Designing a minibinder against a Bacillaceae acylphosphatase

A phenylalanine lies on the strands of this acylphosphatase, its aromatic ring offering a nonpolar patch among histidines and charged side chains. That is the site faced by a helical minibinder of 67 residues. Every structure and binding change described here comes from computation, and none has been measured.

Target: MKRKVHLFVEGHVQGVGFRHFTKNKADEMGISGWAKNLDNGSVEITAQGDESDIENFVTFVKNGASPSSRVDVCHINELEADENSRSVESFKTL

Starting binder: SEEEELRRRAAEEARRLIEELGGDKERPLNAFAGVLRELRGRYSEETLQRVWNVFFRVLERAEREAQ

Computed backbone of the complex, before any changes:
């Protein structure tokens, strides 16, 4: 069962490997999507994958994906899953 | 209730921010995150996340309609 989420992440999350570690975790889980640095220091994420994998991925992000990062706020929204999404799609840093 | 009023105001604020800041969703997102930062401490994180959900839903609908 596919699930897609949008995350808006605030904290100390830029310049600390956050997107890199997030991508590595997504790749391990077969999660497609992207993580993008925003001008205000936040990180925007979309992620699509199996429901249980998305649940674990969100917990991973909330806990501060990289050792030097700190997540203070993580806003979550559900998105409509893409019917054409395949496991071969990758997770990208933007 | 206070939460219902906050959710109503979030929808209105989303429409206002989309109108003022244009089609780039990053600017409305950043602006509303700032609004919630000012409310943090007055309301639970659970309440603020539900308020964010209302804002985001309006923003997403506007983005889809623009495409």
């Amino acid at each position: 069962m596919k699930r897609k989420v949008h995350l808006f992440v605030e904290g100390h999350v830029q310049g600390v490997g956050f997107r890199h570690f997030t991508k590595n975790k997504a790749d391990e889980m077969g999660i497609s999507g992207w993580a993008k640095n925003l001008d205000n220091g936040s990180v925007e994420i979309t992620a699509q994958g199996d429901e249980s994998d998305i649940e674990n991925f969100v917990t991973f992000v909330k806990n501060g994906a990289s050792p030097s990062s700190r997540v203070d706020v993580c806003h979550i929204n559900e998105l409509e899953a893409d019917e054409n999404s395949r496991s071969v799609e990758s997770f990208k840093t933007l | 209730s206070e939460e219902e009023e906050l959710r109503r105001r979030a929808a209105e604020e989303a429409r206002r921010l989309i109108e003022e800041l244009g089609g780039d969703k990053e600017r409305p997102l950043n602006a509303f995150a700032g609004v919630l930062r000012e409310l943090r401490g007055r309301y639970s994180e659970e309440t603020l996340q539900r308020v964010w959900n209302v804002f985001f839903r309006v923003l997403e609908r506007a983005e889809r309609e623009a495409q």

The binder's second helix lies against the target's Phe8, with salt bridges to target Glu10, Lys36 and Glu44, while its third helix reaches target His6, His75, Asn77 and Leu79. Mutations always refer to the binder. Each candidate is built from and compared with the incumbent, the best design so far.

1. What does L29Q + F56M do? Binder Leu29, in helix 2, rests on target Phe8, and binder Phe56, in helix 3, lies against target His6, Asn77 and Leu79. Result: The candidate is predicted to bind far worse, with no reliable placement on the target. Losing the broad aromatic ring may be the cause, but this pair cannot separate the two mutations.

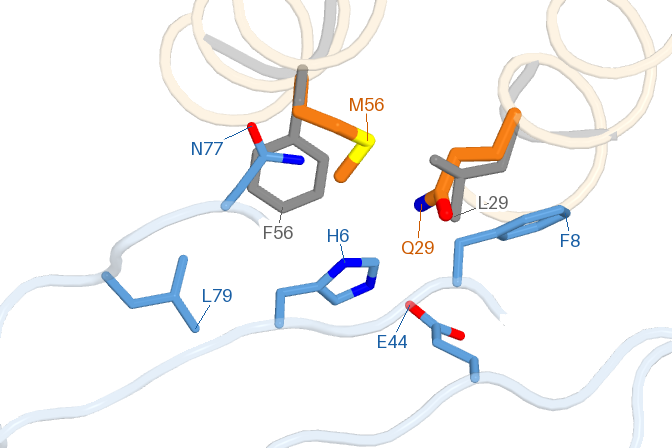
F56M and L29Q are laid onto the earlier pose near target His6, Phe8, Glu44, Asn77 and Leu79, with old side chains gray, new ones orange and target residues blue. In every panel, a dashed line is a polar contact in that particular model; a bond that most other predictions lack is treated as absent in the text.

2. How about R40G + Q49M? The binder's loop residue Arg40 leans on target Val73, while its Gln49, in helix 3, only grazes target Cys74 and His75. Result: A large drop in affinity is expected, and the binding position becomes uncertain. Glycine removes the side chain that covers the valine and may loosen the loop, though methionine could also contribute.

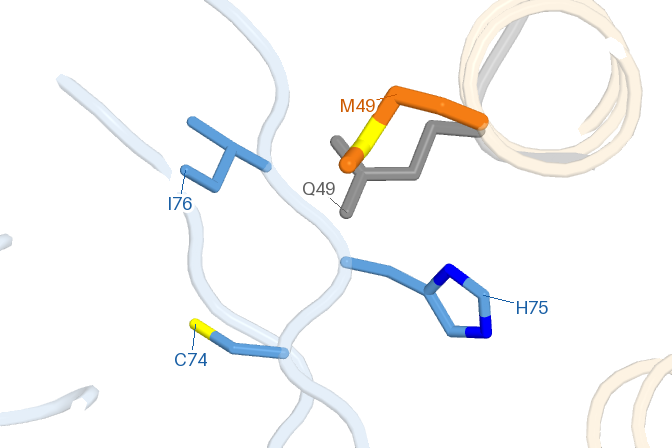
Q49M is overlaid on the earlier pose beside target Cys74, His75 and Ile76.

3. What follows from A33L + R37G in helix 2? Binder Ala33 sits against target Phe8, and binder Arg37 forms a salt bridge with target Glu10. Result: The pair is predicted to weaken binding greatly, leaving no trustworthy complex. Leucine may be too bulky for the alanine's space, while glycine gives up the charge pair and tends to destabilize helices.

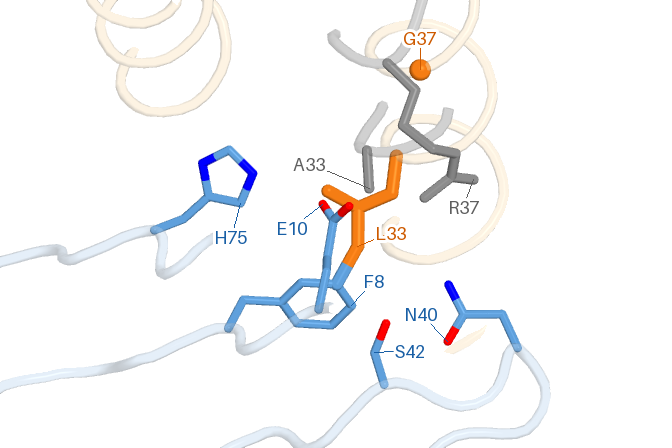
A33L and R37G appear with target Phe8, Glu10, Asn40, Ser42 and His75.

4. What happens with N30T alone? Binder Asn30, in helix 2, touches and hydrogen-bonds to Asn40 in a target loop. Result: This mutation is expected to enhance affinity, and the candidate becomes the incumbent. Thr30 loses the hydrogen bond but contacts target Phe8 and Leu38 as well as Asn40. Its branched, partly nonpolar side chain probably suits those hydrophobic neighbours better.

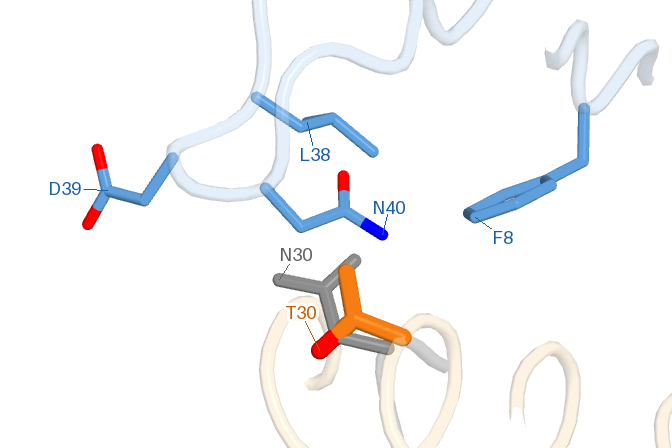
N30T is shown among target Phe8, Leu38, Asp39 and Asn40.

5. And R7K + T30I? Binder Arg7, in helix 1, has no lasting contact with the target, whereas Thr30 meets the target's Phe8, Leu38 and Asn40. Result: The candidate is predicted to bind better, so both mutations carry forward. Ile30 keeps the same partners and Lys7 has none. A larger nonpolar surface at position 30 is a plausible reason, although its effect is not isolated.

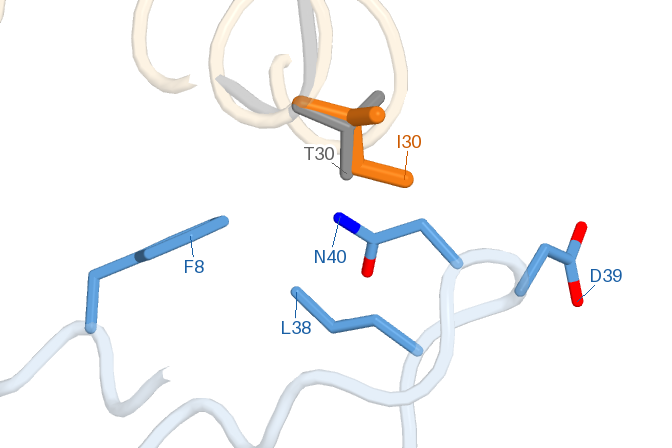
T30I faces target Phe8, Leu38, Asp39 and Asn40.

6. Where does I30H + R37N lead? Binder Ile30 nestles against target Phe8, Leu38 and Asn40, and binder Arg37 pairs with target Glu10. Result: Predicted binding is much weaker, and no dependable pose emerges. Histidine's polar ring may fit the patch poorly, and the short, neutral asparagine cannot make a salt bridge. Either could be responsible.

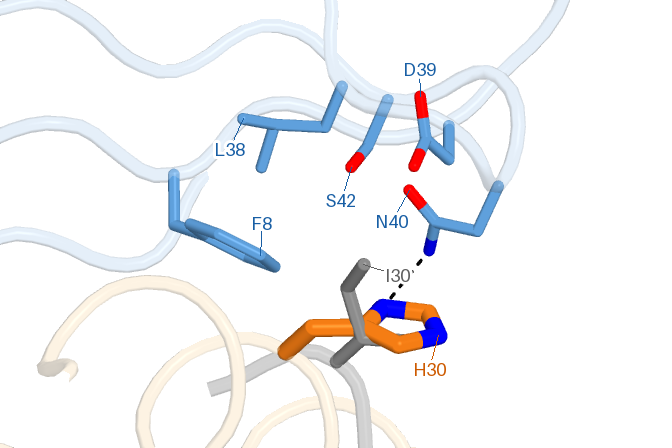
I30H is drawn with target Phe8, Leu38, Asp39, Asn40 and Ser42.

7. What of I30T + V54I? Binder Ile30 covers the target's Phe8, Leu38 and Asn40, while binder Val54, in helix 3, makes no persistent target contact. Result: The pair is expected to reduce affinity. Thr30 reaches the same residues and Ile54 stays off the interface. Together with candidate 5, this suggests a preference for isoleucine over threonine, though both comparisons include a second mutation.

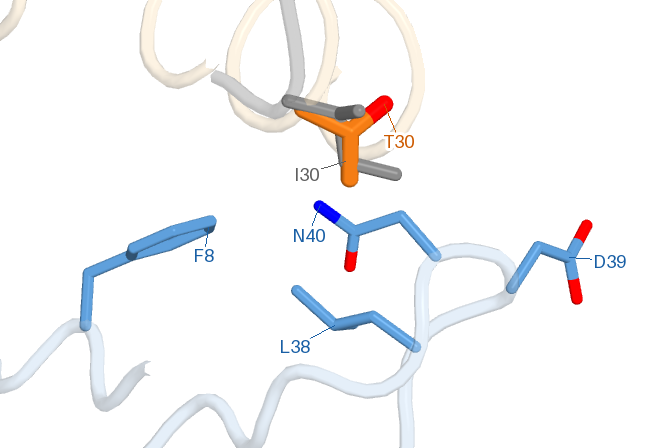
I30T sits next to target Phe8, Leu38, Asp39 and Asn40.

8. What does F56N do by itself? The binder's phenylalanine spans target His6, Asn77 and Leu79. Result: It is predicted to weaken binding severely, and the binder has no convincing placement. Here the loss belongs to one position. A small polar amide presumably cannot replace the wide surface of the ring.

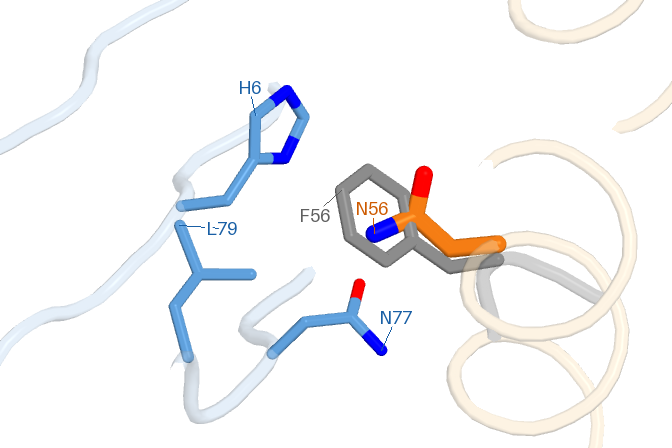
F56N is superimposed on the earlier pose near target His6, Asn77 and Leu79.

9. How does E26D + R37V fare? Binder Glu26, in helix 2, forms a salt bridge with target Lys36, rests on Leu38 and hydrogen-bonds to the backbone of Asp39, close to that residue's negative charge. Binder Arg37 pairs with target Glu10. Result: The candidate is predicted to bind far worse. Asp26 keeps the salt bridge and packing, but loses the backbone bond and lies near the like charge of target Glu44. Val37 scarcely reaches Glu10, which pairs with binder Arg40 instead. That replacement apparently cannot make up for the combined changes.

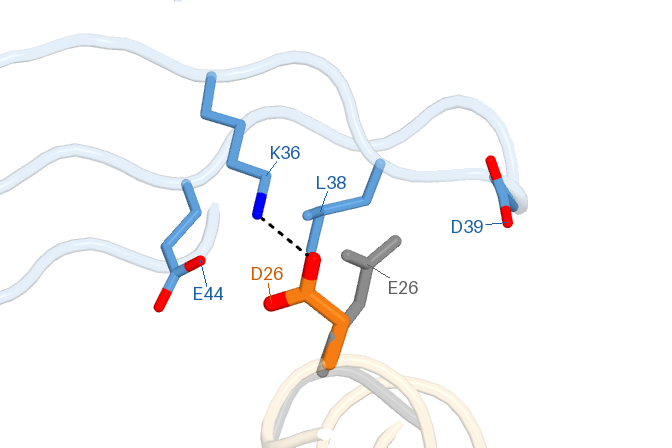
E26D is seen with target Lys36, Leu38, Asp39 and Glu44.

10. What comes of R9A + L29Q? Binder Arg9, in helix 1, has no regular partner on the target, and binder Leu29 lies on target Phe8. Result: These mutations are predicted to strengthen binding, and both enter the incumbent. Gln29 still touches Phe8 and adds hydrogen bonds to target His6 and Glu44, while Ala9 makes no steady contact. Elsewhere, binder Asn53 gains a backbone hydrogen bond with target Asn77, and binder Phe56 loses touch with target Leu79. Glutamine probably suits the polar rim around the ring, though alanine's share is unknown.

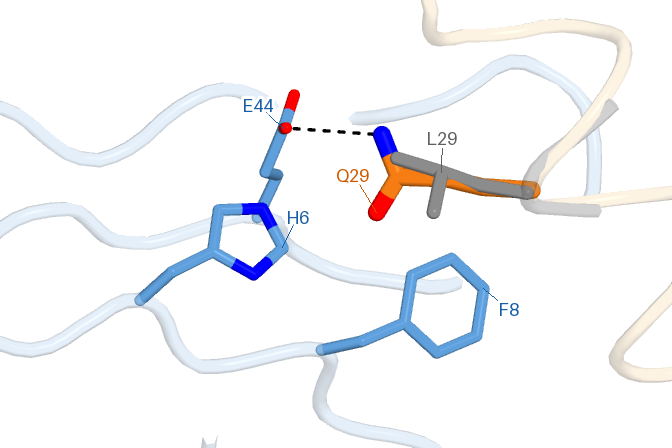
L29Q is shown beside target His6, Phe8 and Glu44.

11. What about Q49N + E60Q in helix 3? In the incumbent, binder Gln49 touches target His75 and hydrogen-bonds to it and to the Ile76 backbone. Binder Glu60 just brushes target Leu79. Result: Predicted affinity is essentially unchanged, and the incumbent stays. Asn49 retains only the backbone bond, Gln60 remains marginal, and binder Trp52 and Asn53 lose their hydrogen bonds with target Asn77. The lost contacts may contribute little.

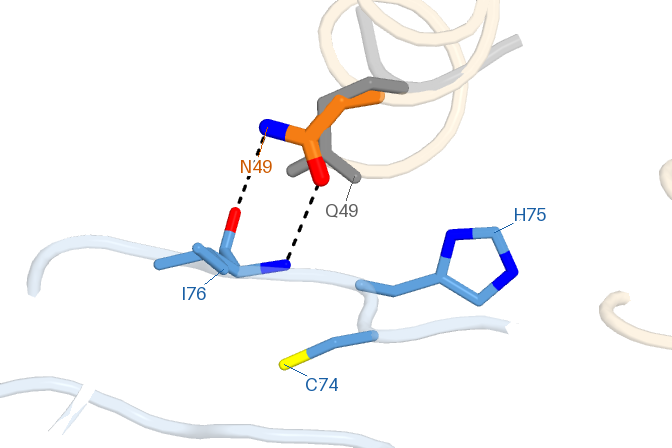
Q49N lies alongside target Cys74, His75 and Ile76.

12. What is the effect of E26D + F56R? Binder Glu26 engages target Lys36, Leu38 and Asp39, and binder Phe56 rests on target His6 and Asn77. Result: The pair is expected to reduce affinity sharply, with no credible bound arrangement. Aspartate shortens the reach at one position, and arginine puts a flexible, charged chain in place of the ring at the other. Both are plausible causes.

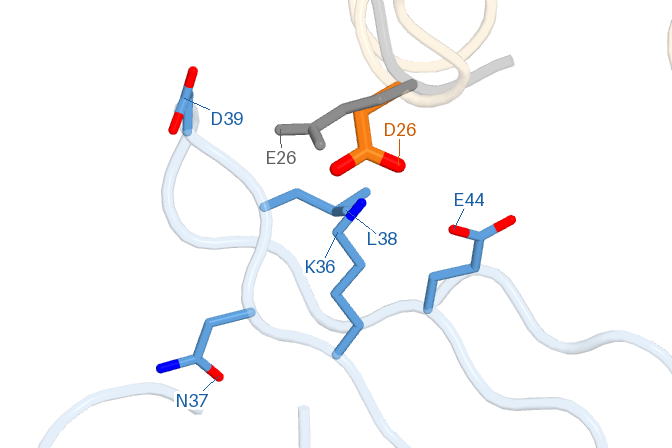
E26D is placed on the earlier pose near target Lys36, Asn37, Leu38, Asp39 and Glu44.

13. What does E26Q change? Binder Glu26 has an opposite charge nearby in target Lys36 and a like charge in target Asp39. Result: The candidate is predicted to bind worse. Gln26 touches Leu38 and Asp39 and keeps the backbone hydrogen bond, but the salt bridge is gone. Binder Asn53 also trades its backbone bond with target Asn77 for another hydrogen bond to that residue. In this setting, attraction to the lysine may outweigh repulsion from the aspartate.

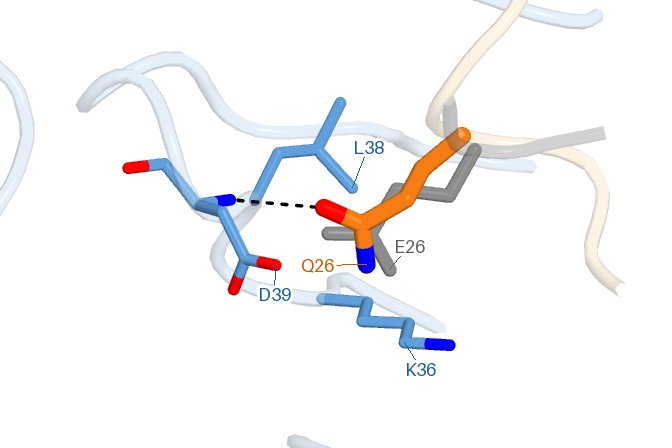
E26Q appears against target Lys36, Leu38 and Asp39.

14. And E26Q + Q49N together? Binder Glu26 bridges to target Lys36 beside Leu38 and Asp39, while binder Gln49 bonds to target His75 and Ile76. Result: Binding is predicted to stay about level, so neither mutation is kept. The Lys36 bridge, the His75 contacts and the bonds from binder Trp52 and Asn53 to target Asn77 all disappear. The contacts do not explain why this fares better than E26Q alone, which cautions against calling the salt bridge essential.

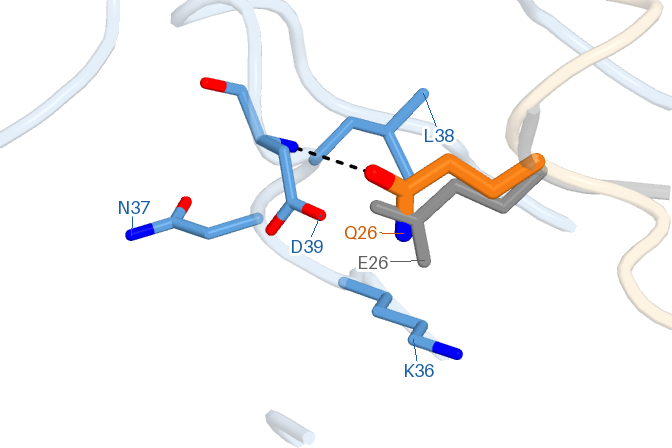
E26Q is drawn among target Lys36, Asn37, Leu38 and Asp39.

15. What does Q49N do on its own? Binder Gln49 reaches both target His75 and the backbone of Ile76. Result: No appreciable change in affinity is expected, and the incumbent remains. Asn49 holds the Ile76 bond, while the His75 contacts and the Trp52 and Asn53 bonds to target Asn77 again vanish. Either amide seems adequate here.

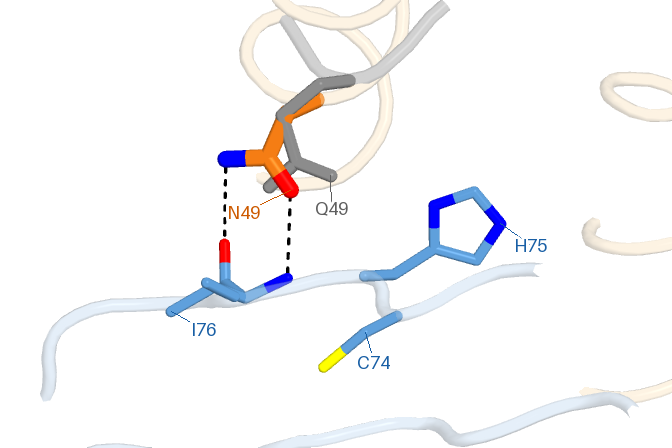
Q49N is shown with target Cys74, His75 and Ile76.

16. How does F56M fare alone? The binder's ring lies over target His6 and Asn77. Result: The mutation is predicted to weaken binding markedly. Met56 touches both residues, although binder Asn53 loses its backbone bond with Asn77. A flexible chain probably packs less well than a flat, rigid ring, and this mutation could account for the loss in candidate 1.

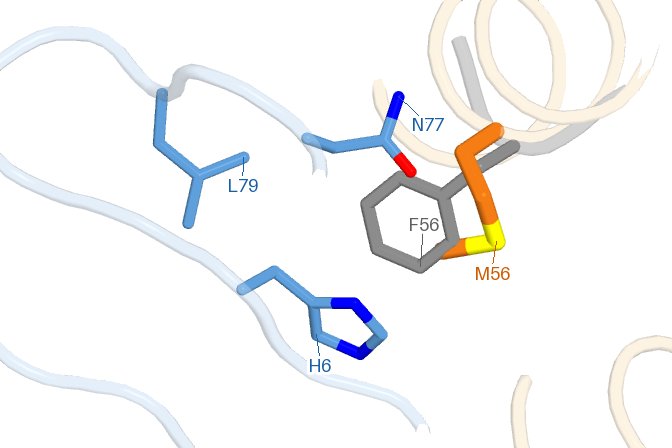
F56M faces target His6, Asn77 and Leu79.

17. What happens with P28I + E60Q? Binder Pro28, in helix 2, has no stable target contact, and binder Glu60 skims target Leu79. Result: The candidate is predicted to bind better and takes over as incumbent. Ile28 stays off the interface, Gln60 lightly touches target Glu78 and Leu79, and binder Asn53 loses its backbone bond with target Asn77. These contacts offer little explanation. Replacing proline may steady the helix, or removing a charge near Glu78 may help, though E60Q brings no predicted gain when paired with Q49N.

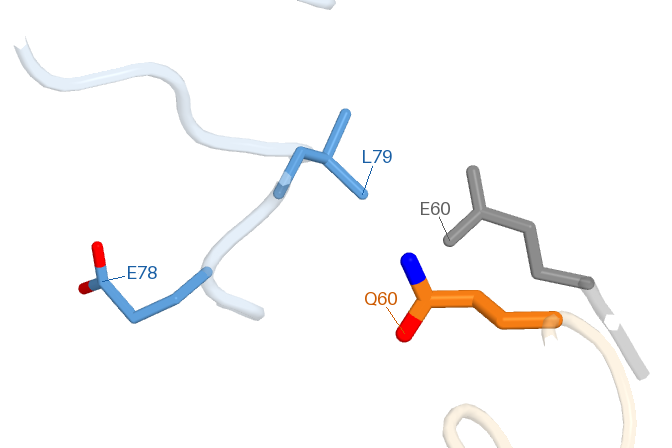
E60Q is seen near target Glu78 and Leu79.

18. What follows from A33G + F56I? Binder Ala33 meets target Phe8, and binder Phe56 now covers target His6, Asn77 and Leu79 again. Result: A steep fall in affinity is expected, with the binding position unresolved. Glycine removes the methyl group against Phe8, and isoleucine lacks the ring's flat face. The outcome fits the other replacements of Phe56, but blame cannot be divided.

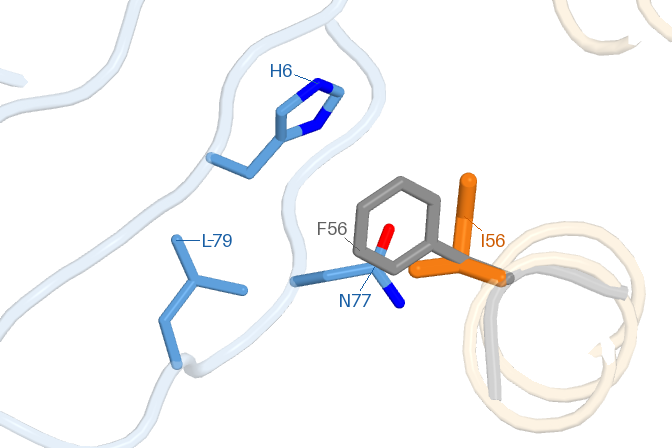
F56I is overlaid on the earlier pose by target His6, Asn77 and Leu79.

19. Where does R40H + Q49E lead? Binder Arg40 lies on target Val73, while binder Gln49 touches target Ile76 and hydrogen-bonds to its backbone. Result: The candidate is predicted to bind much worse, with no reliable complex. Histidine lacks arginine's reach, and glutamate replaces a hydrogen-bond-donating amide with a negative charge. Either might upset this edge of the interface.

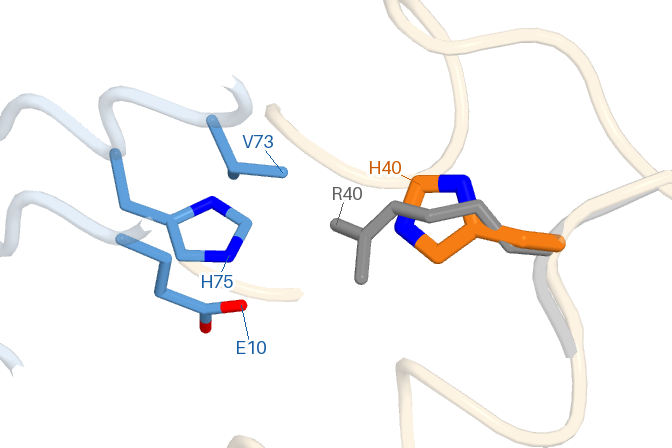
R40H is laid onto the earlier pose with target Glu10, Val73 and His75.

The best design overall is candidate 17, which carries R7K + R9A + P28I + L29Q + N30I + E60Q relative to the start. It is predicted to bind far better than the starting binder, with a confidently modelled interface.

Final binder: SEEEELKRAAAEEARRLIEELGGDKERIQIAFAGVLRELRGRYSEETLQRVWNVFFRVLQRAEREAQ

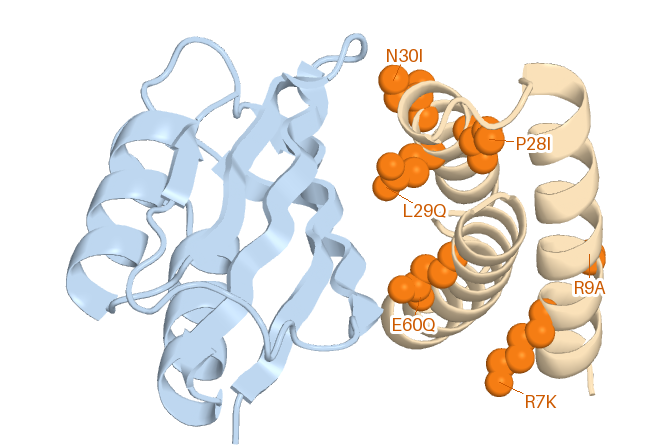
The whole final complex shows the target in pale blue, the binder in pale orange and the side chains that differ from the start as orange spheres.

What does this target want from a binder? The predictions favor phenylalanine at binder position 56, over target His6, Asn77 and Leu79. Around target Phe8 they favor a glutamine at 29 that also bonds to His6 and Glu44, with the small Ala33 and the aromatic Trp52 retained, although Trp52 is never varied. Position 30 does best with the branched, nonpolar isoleucine, which in the final model rests on target Asn40 alone.

Toward the edges, the predictions favor glutamate at 26 for target Lys36 and the Asp39 backbone, arginine at 37 for Glu10, arginine at 40 for Val73, and a neutral amide at 49 for the Ile76 backbone. The case for the arginines and Ala33 rests on paired mutations only. The predictions argue most directly against replacing the ring at 56 with asparagine or methionine, and more tentatively against shortening Glu26, resizing Ala33 or removing either arginine.